# Nanobody substitutions against a Dyadobacter DUF3872 domain-containing protein

Target, the DUF3872 domain-containing protein from Dyadobacter: MRTLPIAILSMILLAFSCNDHVIPDSQLSIRTLPFEYVDTTTIFRIQVEDQGNKPVREHGIVYTAYFRGVGNHNLNPTIEDNKIRFDNALMLGINQFAYTKDFINGRTFFYYRAYAILDDGSIVYGNRINFTV

Starting nanobody, numbered sequentially along the chain: QVQLQESGGGLVQPGGSLRLSCAASGSISSFALMGWYRQAPGKQRELVAAIIGAGYIDYADSVKGRFTISRDNAKNTVYLQMNSLKPEDTAVYYCTAQKQFSSEDYWGQGTQVTVSS

Modelled complex:
Amino acid sequence: MRTLPIAILSMILLAFSCNDHVIPDSQLSIRTLPFEYVDTTTIFRIQVEDQGNKPVREHGIVYTAYFRGVGNHNLNPTIEDNKIRFDNALMLGINQFAYTKDFINGRTFFYYRAYAILDDGSIVYGNRINFTV
Amino acid sequence: QVQLQESGGGLVQPGGSLRLSCAASGSISSFALMGWYRQAPGKQRELVAAIIGAGYIDYADSVKGRFTISRDNAKNTVYLQMNSLKPEDTAVYYCTAQKQFSSEDYWGQGTQVTVSS
């Protein structure tokens, strides 16, 4: 007898709660972190601050890089610039991705940021980071 | 928080000289890059000269041999000596200071350099 009244009340409360709540849209939010070198491997680091409601189709690092003596710098790289794609999924928190190719490759000035392309085709960028060798 | 203030710009004839100064409100010795950018109308900013790290110097190819960058850490000031000026050097010149692995760049307000006959 006690379980029936509690069960009925719980169903009524759940029904009212479901009808009254709206789930806010959540946007993917990423931060570009400083990369690290481990021997000859560049470890790129991307922080996911909010995972968002939409699946990520593709993600990685976009960058521009310049040799010494080149003055015309694009400080705001996009997916139309150099792109490094990572296959492992982005997870909430700090993600690390190994890049075994020579990222520096004789260049001196680097401007890079994280990117993600969502299943709906929209693009999310992290903050730009400057790096100089 | 560092603030940068440029001075020394002006109008000069081709072949002339100017010396730009950039006074910082704080220490400049710890930045990964201290330097000068310029921007002509309708163009993106371009790096002109930079002191990288402890003292490596880089110049854009277009100014190499004509411009000299230097700094005085005791005065928290960066200088750009510009010789043999050409009309294509006409631009607003910006002082900048950049920390390694940072998106927070410091920029001055800019000083106009005009090279005209």

All structures and binding outcomes here are predictions, with no measured affinities behind them.

## Trial 1: Asp105→Phe

The binder's Asp105, in CDR3, forms a salt bridge with target Arg128 and a hydrogen bond to target Asn130. With Phe in its place, predicted affinity is far lower. No reliable binding pose emerges, probably because a nonpolar ring can make neither bond.

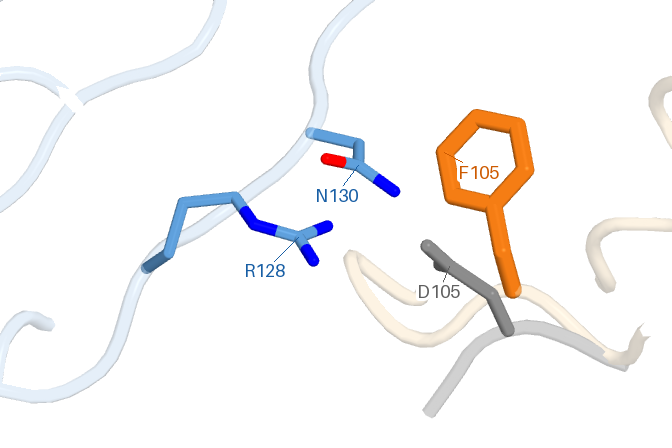
Asp105→Phe overlaid on the earlier pose by target Arg128 and Asn130, with the old side chain gray, the new one orange and target residues blue. Throughout, dashed lines are the polar contacts of just the one model drawn; some don't hold up in repeat predictions, and the text doesn't count them.

## Trial 2: Tyr59→Asp and Asp105→Thr

The binder's Tyr59, in CDR2, only grazes target Gly69, while Asp105 pairs with target Arg128. Replacing both ranks far worse than the starting design and leaves the pose uncertain. Thr cannot form the salt bridge, a plausible cause, though Asp59 may also contribute.

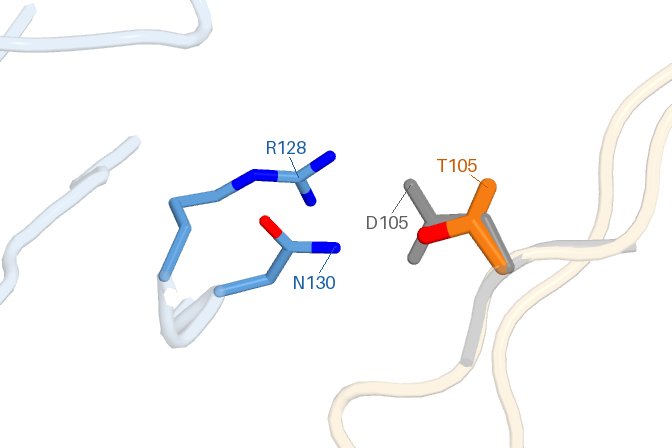
Asp105→Thr overlaid on the earlier pose, with target Arg128 and Asn130.

## Trial 3: Phe101→Tyr

In CDR3, Phe101 nestles against target Pro34, Phe35, Ile129 and Phe131, and its backbone bonds to that of target Asn130. Tyr is expected to hurt, so Phe stays. The same contacts remain and do not explain the loss; perhaps the hydroxyl is poorly accommodated in this hydrophobic patch.

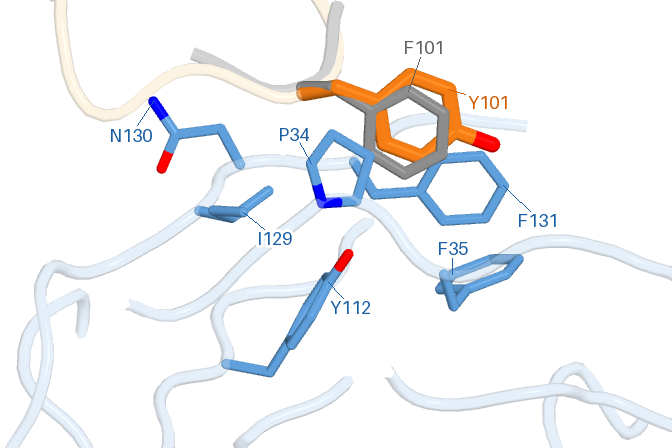
Phe101→Tyr among target Pro34, Phe35, Tyr112, Ile129 and Phe131.

## Trial 4: Gln98→Phe

Gln98, also in CDR3, just brushes target Asn130. The Phe variant ranks better and becomes the current lead. Its ring lies against target Leu75, Tyr111 and Asn130, and binder Ala32 gains a backbone hydrogen bond to target Thr132. The flat ring likely covers surface that Gln left unused.

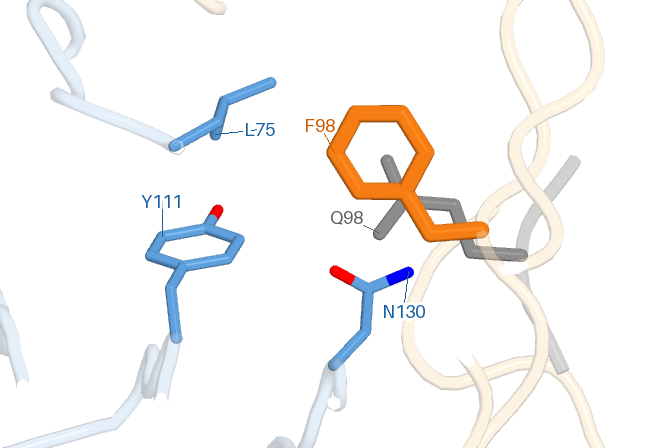
Gln98→Phe beside target Leu75, Tyr111 and Asn130.

## Trial 5: Asp58→Lys

Asp58, in CDR2, rests against target Arg68 and Phe109 and hydrogen-bonds to the backbone of target Gly69. Lys is expected to hurt badly compared with the current lead. The model finds no convincing pose, possibly because a long, positive side chain beside Arg68 replaces a short hydrogen-bond acceptor.

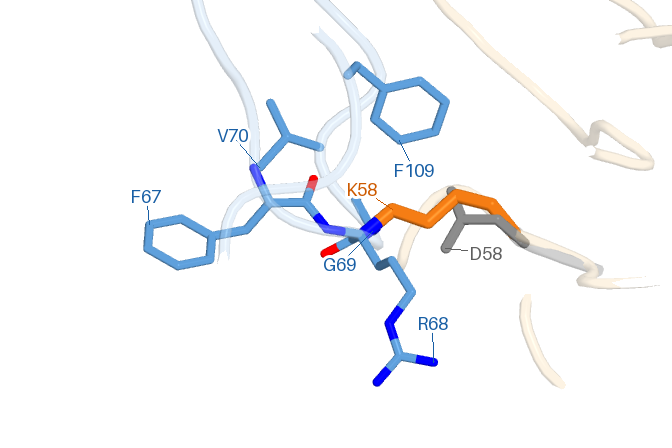
Asp58→Lys overlaid on the earlier pose, with target Arg68, Gly69 and Phe109.

## Trial 6: Tyr56→Glu and Asp58→Gln

Both of these CDR2 residues lean on target Arg68, and Asp58 also contacts target Gly69 and Phe109. With the two substitutions, predicted affinity is much lower and no pose is dependable. Their effects cannot be separated, but an acid at 56 does not appear to make up for removing the one at 58.

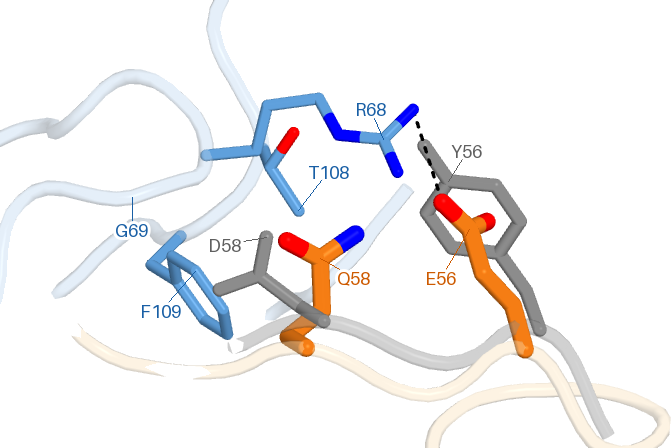
Tyr56→Glu and Asp58→Gln near target Arg68, Gly69, Thr108 and Phe109.

## Trial 7: Ser102→Asp

Ser102, in CDR3, uses its backbone to hydrogen-bond with both the backbone and side chain of target Asn130. Asp ranks about the same, and the current lead keeps Ser. Both bonds survive, which probably explains the tolerance. Elsewhere, binder Phe98 trades target Tyr111 for Thr132, and binder Ala32 loses its hydrogen bond.

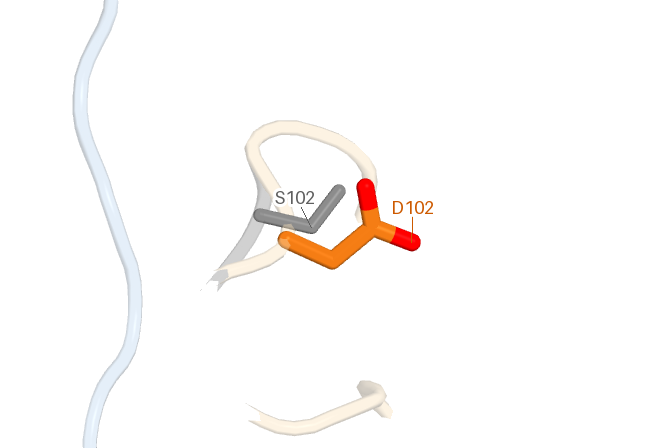
Ser102→Asp, with no target residue close enough to draw.

## Trial 8: Ser103→Arg

In the current lead, Ser103 of CDR3 makes only glancing contact with target Asn127, Arg128 and Asn130. Arg ranks far worse. No trustworthy pose is found; the added bulk and a positive charge next to Arg128 are both plausible reasons.

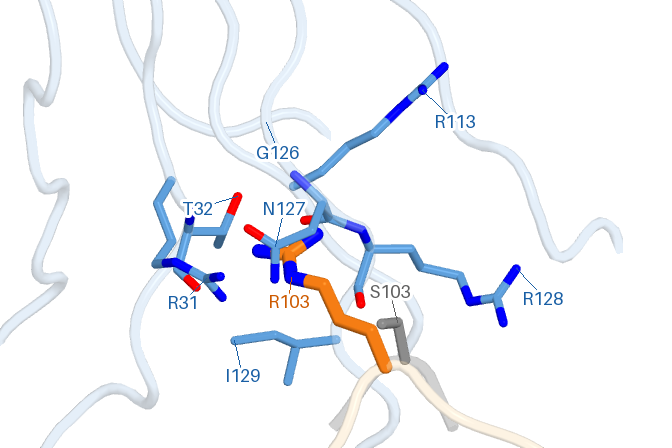
Ser103→Arg overlaid on the earlier pose, with target Arg31, Arg113, Asn127 and Arg128.

## Trial 9: Phe101→Trp and Ser102→Gly

The binder's Phe101 occupies the hydrophobic patch around target Phe35 and Phe131, and both it and Ser102 make backbone bonds to target Asn130. Changing the pair is expected to hurt greatly, and the pose becomes unreliable. Trp may be too large, or Gly may loosen the loop; this trial cannot tell which.

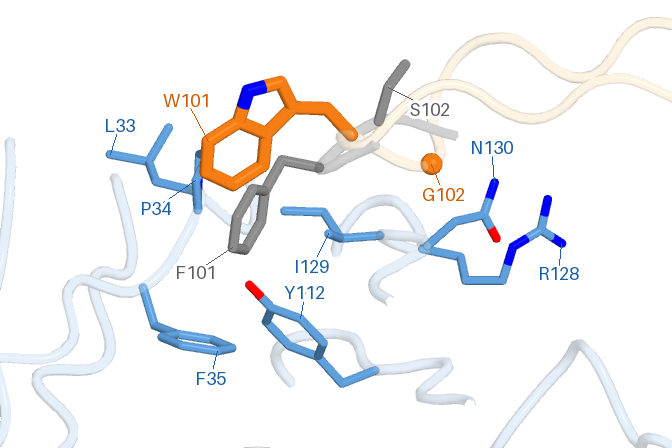
Phe101→Trp and Ser102→Gly overlaid on the earlier pose, with target Pro34, Phe35, Ile129 and Asn130.

## Trial 10: Ile52→Asn

Ile52, in CDR2, sits against target Phe109 and Thr132. Predicted affinity is lower with Asn, so Ile is retained. Asn keeps both contacts and adds hydrogen bonds to Thr132 and the backbone of target Val133.

Binder Leu33, Tyr56 and Asp58 gain contacts too, but Ala32 loses its hydrogen bond, and framework Glu46 and Leu47 lose, respectively, packing and a backbone bond with target Gly71. The new polar bonds may not repay these losses and the cost of burying an amide.

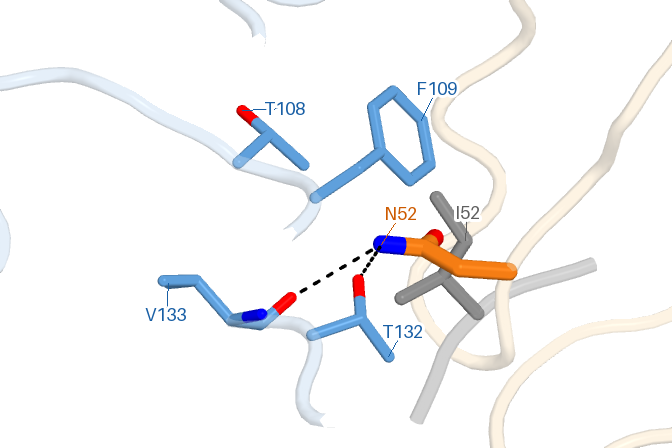
Ile52→Asn with target Thr108, Phe109, Thr132 and Val133.

## Trial 11: Asp58→Phe

The binder's Asp58 touches target Arg68 and Phe109 while bonding to the backbone of target Gly69. Phe ranks far below the current lead, with no credible pose. Like Lys and Gln, it is larger than Asp and lacks its negative charge, suggesting that the site prefers a compact acid.

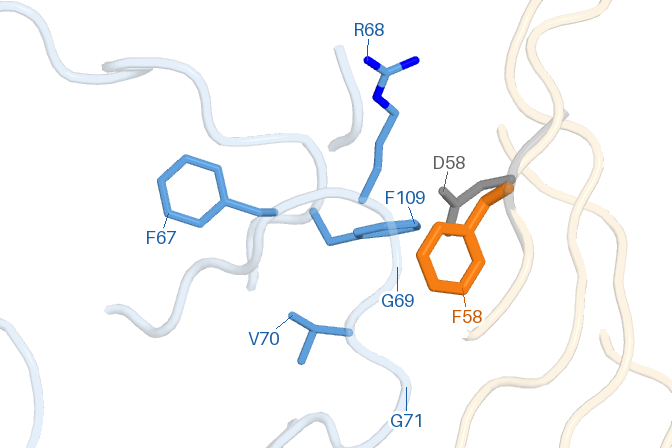
Asp58→Phe overlaid on the earlier pose, with target Arg68, Gly69 and Phe109.

## Trial 12: Phe98→Ile

The ring of binder Phe98 covers target Leu75, Tyr111 and Asn130. Ile gives a far lower predicted affinity and no well-defined pose. Since even polar Gln supported a pose, shape probably matters more than hydrophobicity alone, and a side chain that branches near the backbone may fit badly.

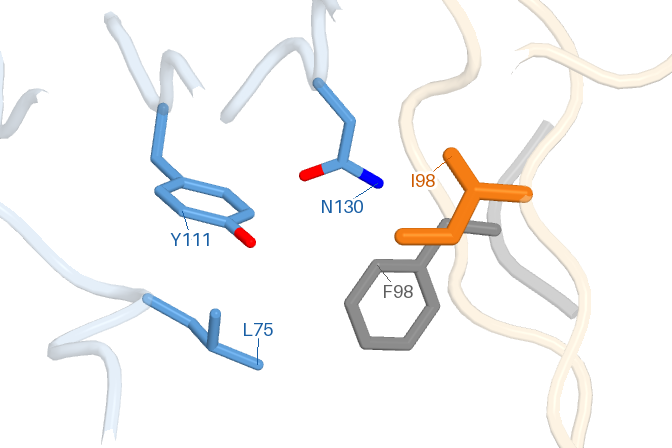
Phe98→Ile beside target Leu75, Tyr111 and Asn130.

## Trial 13: Ser102→Thr

The backbone of binder Ser102 is hydrogen-bonded to both the backbone and side chain of target Asn130. Thr is expected to hurt and is not carried forward. Only the backbone-to-backbone bond remains. Because Asp preserved both, Thr's branching next to the main chain may be distorting the loop.

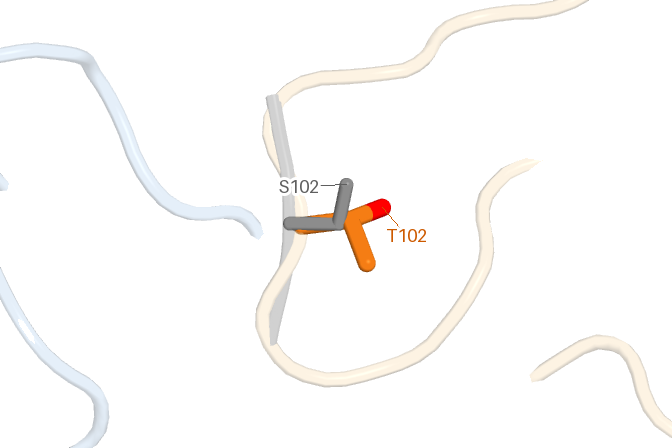
Ser102→Thr, with no target residue near enough to show.

## Trial 14: Tyr56→Arg and Ile57→Leu

In CDR2, Tyr56 lies against target Arg68, while Ile57 has no lasting target contact. The double substitution ranks better and joins Phe98 in the current lead.

Arg56 hydrogen-bonds to the backbone of target Val133, and the backbone of Leu57 bonds to Arg68. Binder Phe98 shifts from target Tyr111 to Thr132, Ala32 loses its hydrogen bond, and Asp61 stops packing against target Gly69. The new bonds may outweigh these losses, but neither substitution can be credited alone.

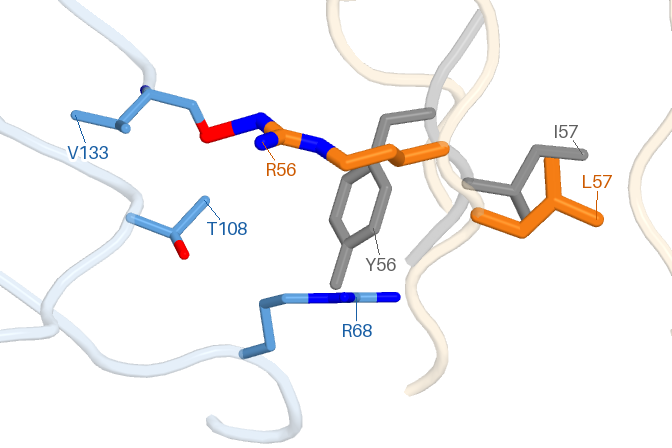
Tyr56→Arg and Ile57→Leu with target Arg68, Thr108 and Val133.

## Trial 15: Lys99→Tyr

Lys99, in CDR3, has only marginal contact with target Asn130. Predicted affinity is higher with Tyr, which is kept. Its contact is just as faint, but binder Ala32 regains its backbone bond to target Thr132. Direct contacts do not explain the gain, which may come from a better-supported loop.

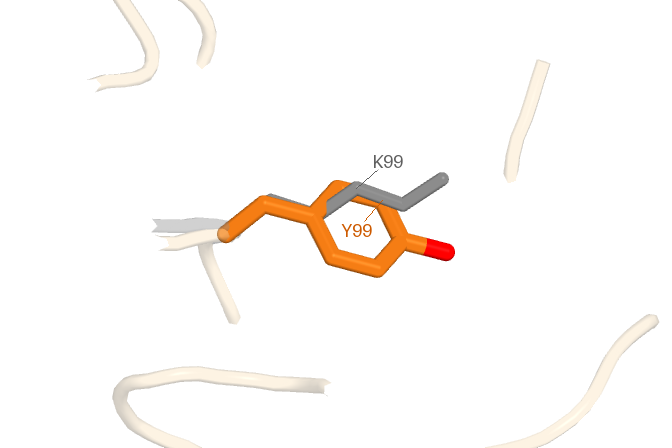
Lys99→Tyr, with no target residue close enough to draw.

## The resulting design

The best design carries Tyr56→Arg, Ile57→Leu, Gln98→Phe and Lys99→Tyr. It ranks far better than the start and has a confidently predicted interface.

Final sequence: QVQLQESGGGLVQPGGSLRLSCAASGSISSFALMGWYRQAPGKQRELVAAIIGAGRLDYADSVKGRFTISRDNAKNTVYLQMNSLKPEDTAVYYCTAFYQFSSEDYWGQGTQVTVSS

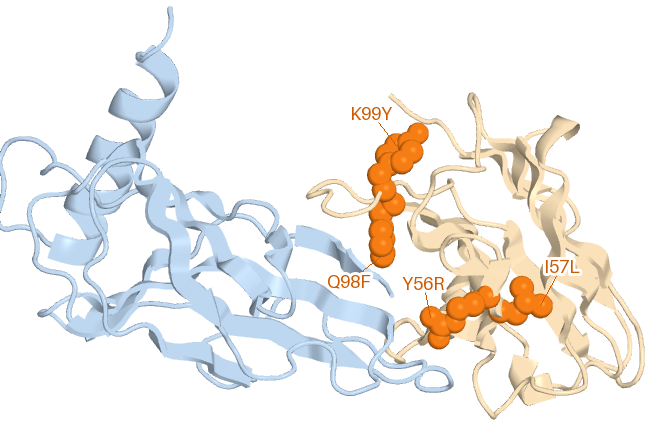
The final complex, with the target pale blue, the binder pale orange and substituted side chains as orange spheres.

## What this target wants from a binder

In CDR3, the predictions favor Phe101 in the target's Pro34, Phe35, Ile129 and Phe131 patch, and Phe98 against target Tyr111, Asn130 and Thr132. They favor Asp105 opposite target Arg128, Ser or Asp at 102 to preserve backbone bonds to Asn130, small Ser at 103, and Tyr over Lys at 99.

In CDR2, they favor hydrophobic Ile52 on target Phe109 and a compact acid, Asp58, by target Arg68 and Gly69. Arg56 and Leu57 are favored as a pair, even though Arg56 ends up near the like charge of Arg68. Binder Leu33, Glu46, Leu47 and Gln100 also contact the target but are untested.

The predictions argue against replacing Asp58 or Asp105, adding a hydroxyl at 101, or placing Ile at 98, Thr at 102 or Arg at 103. Asn at 52 is also disfavored, despite its extra hydrogen bonds.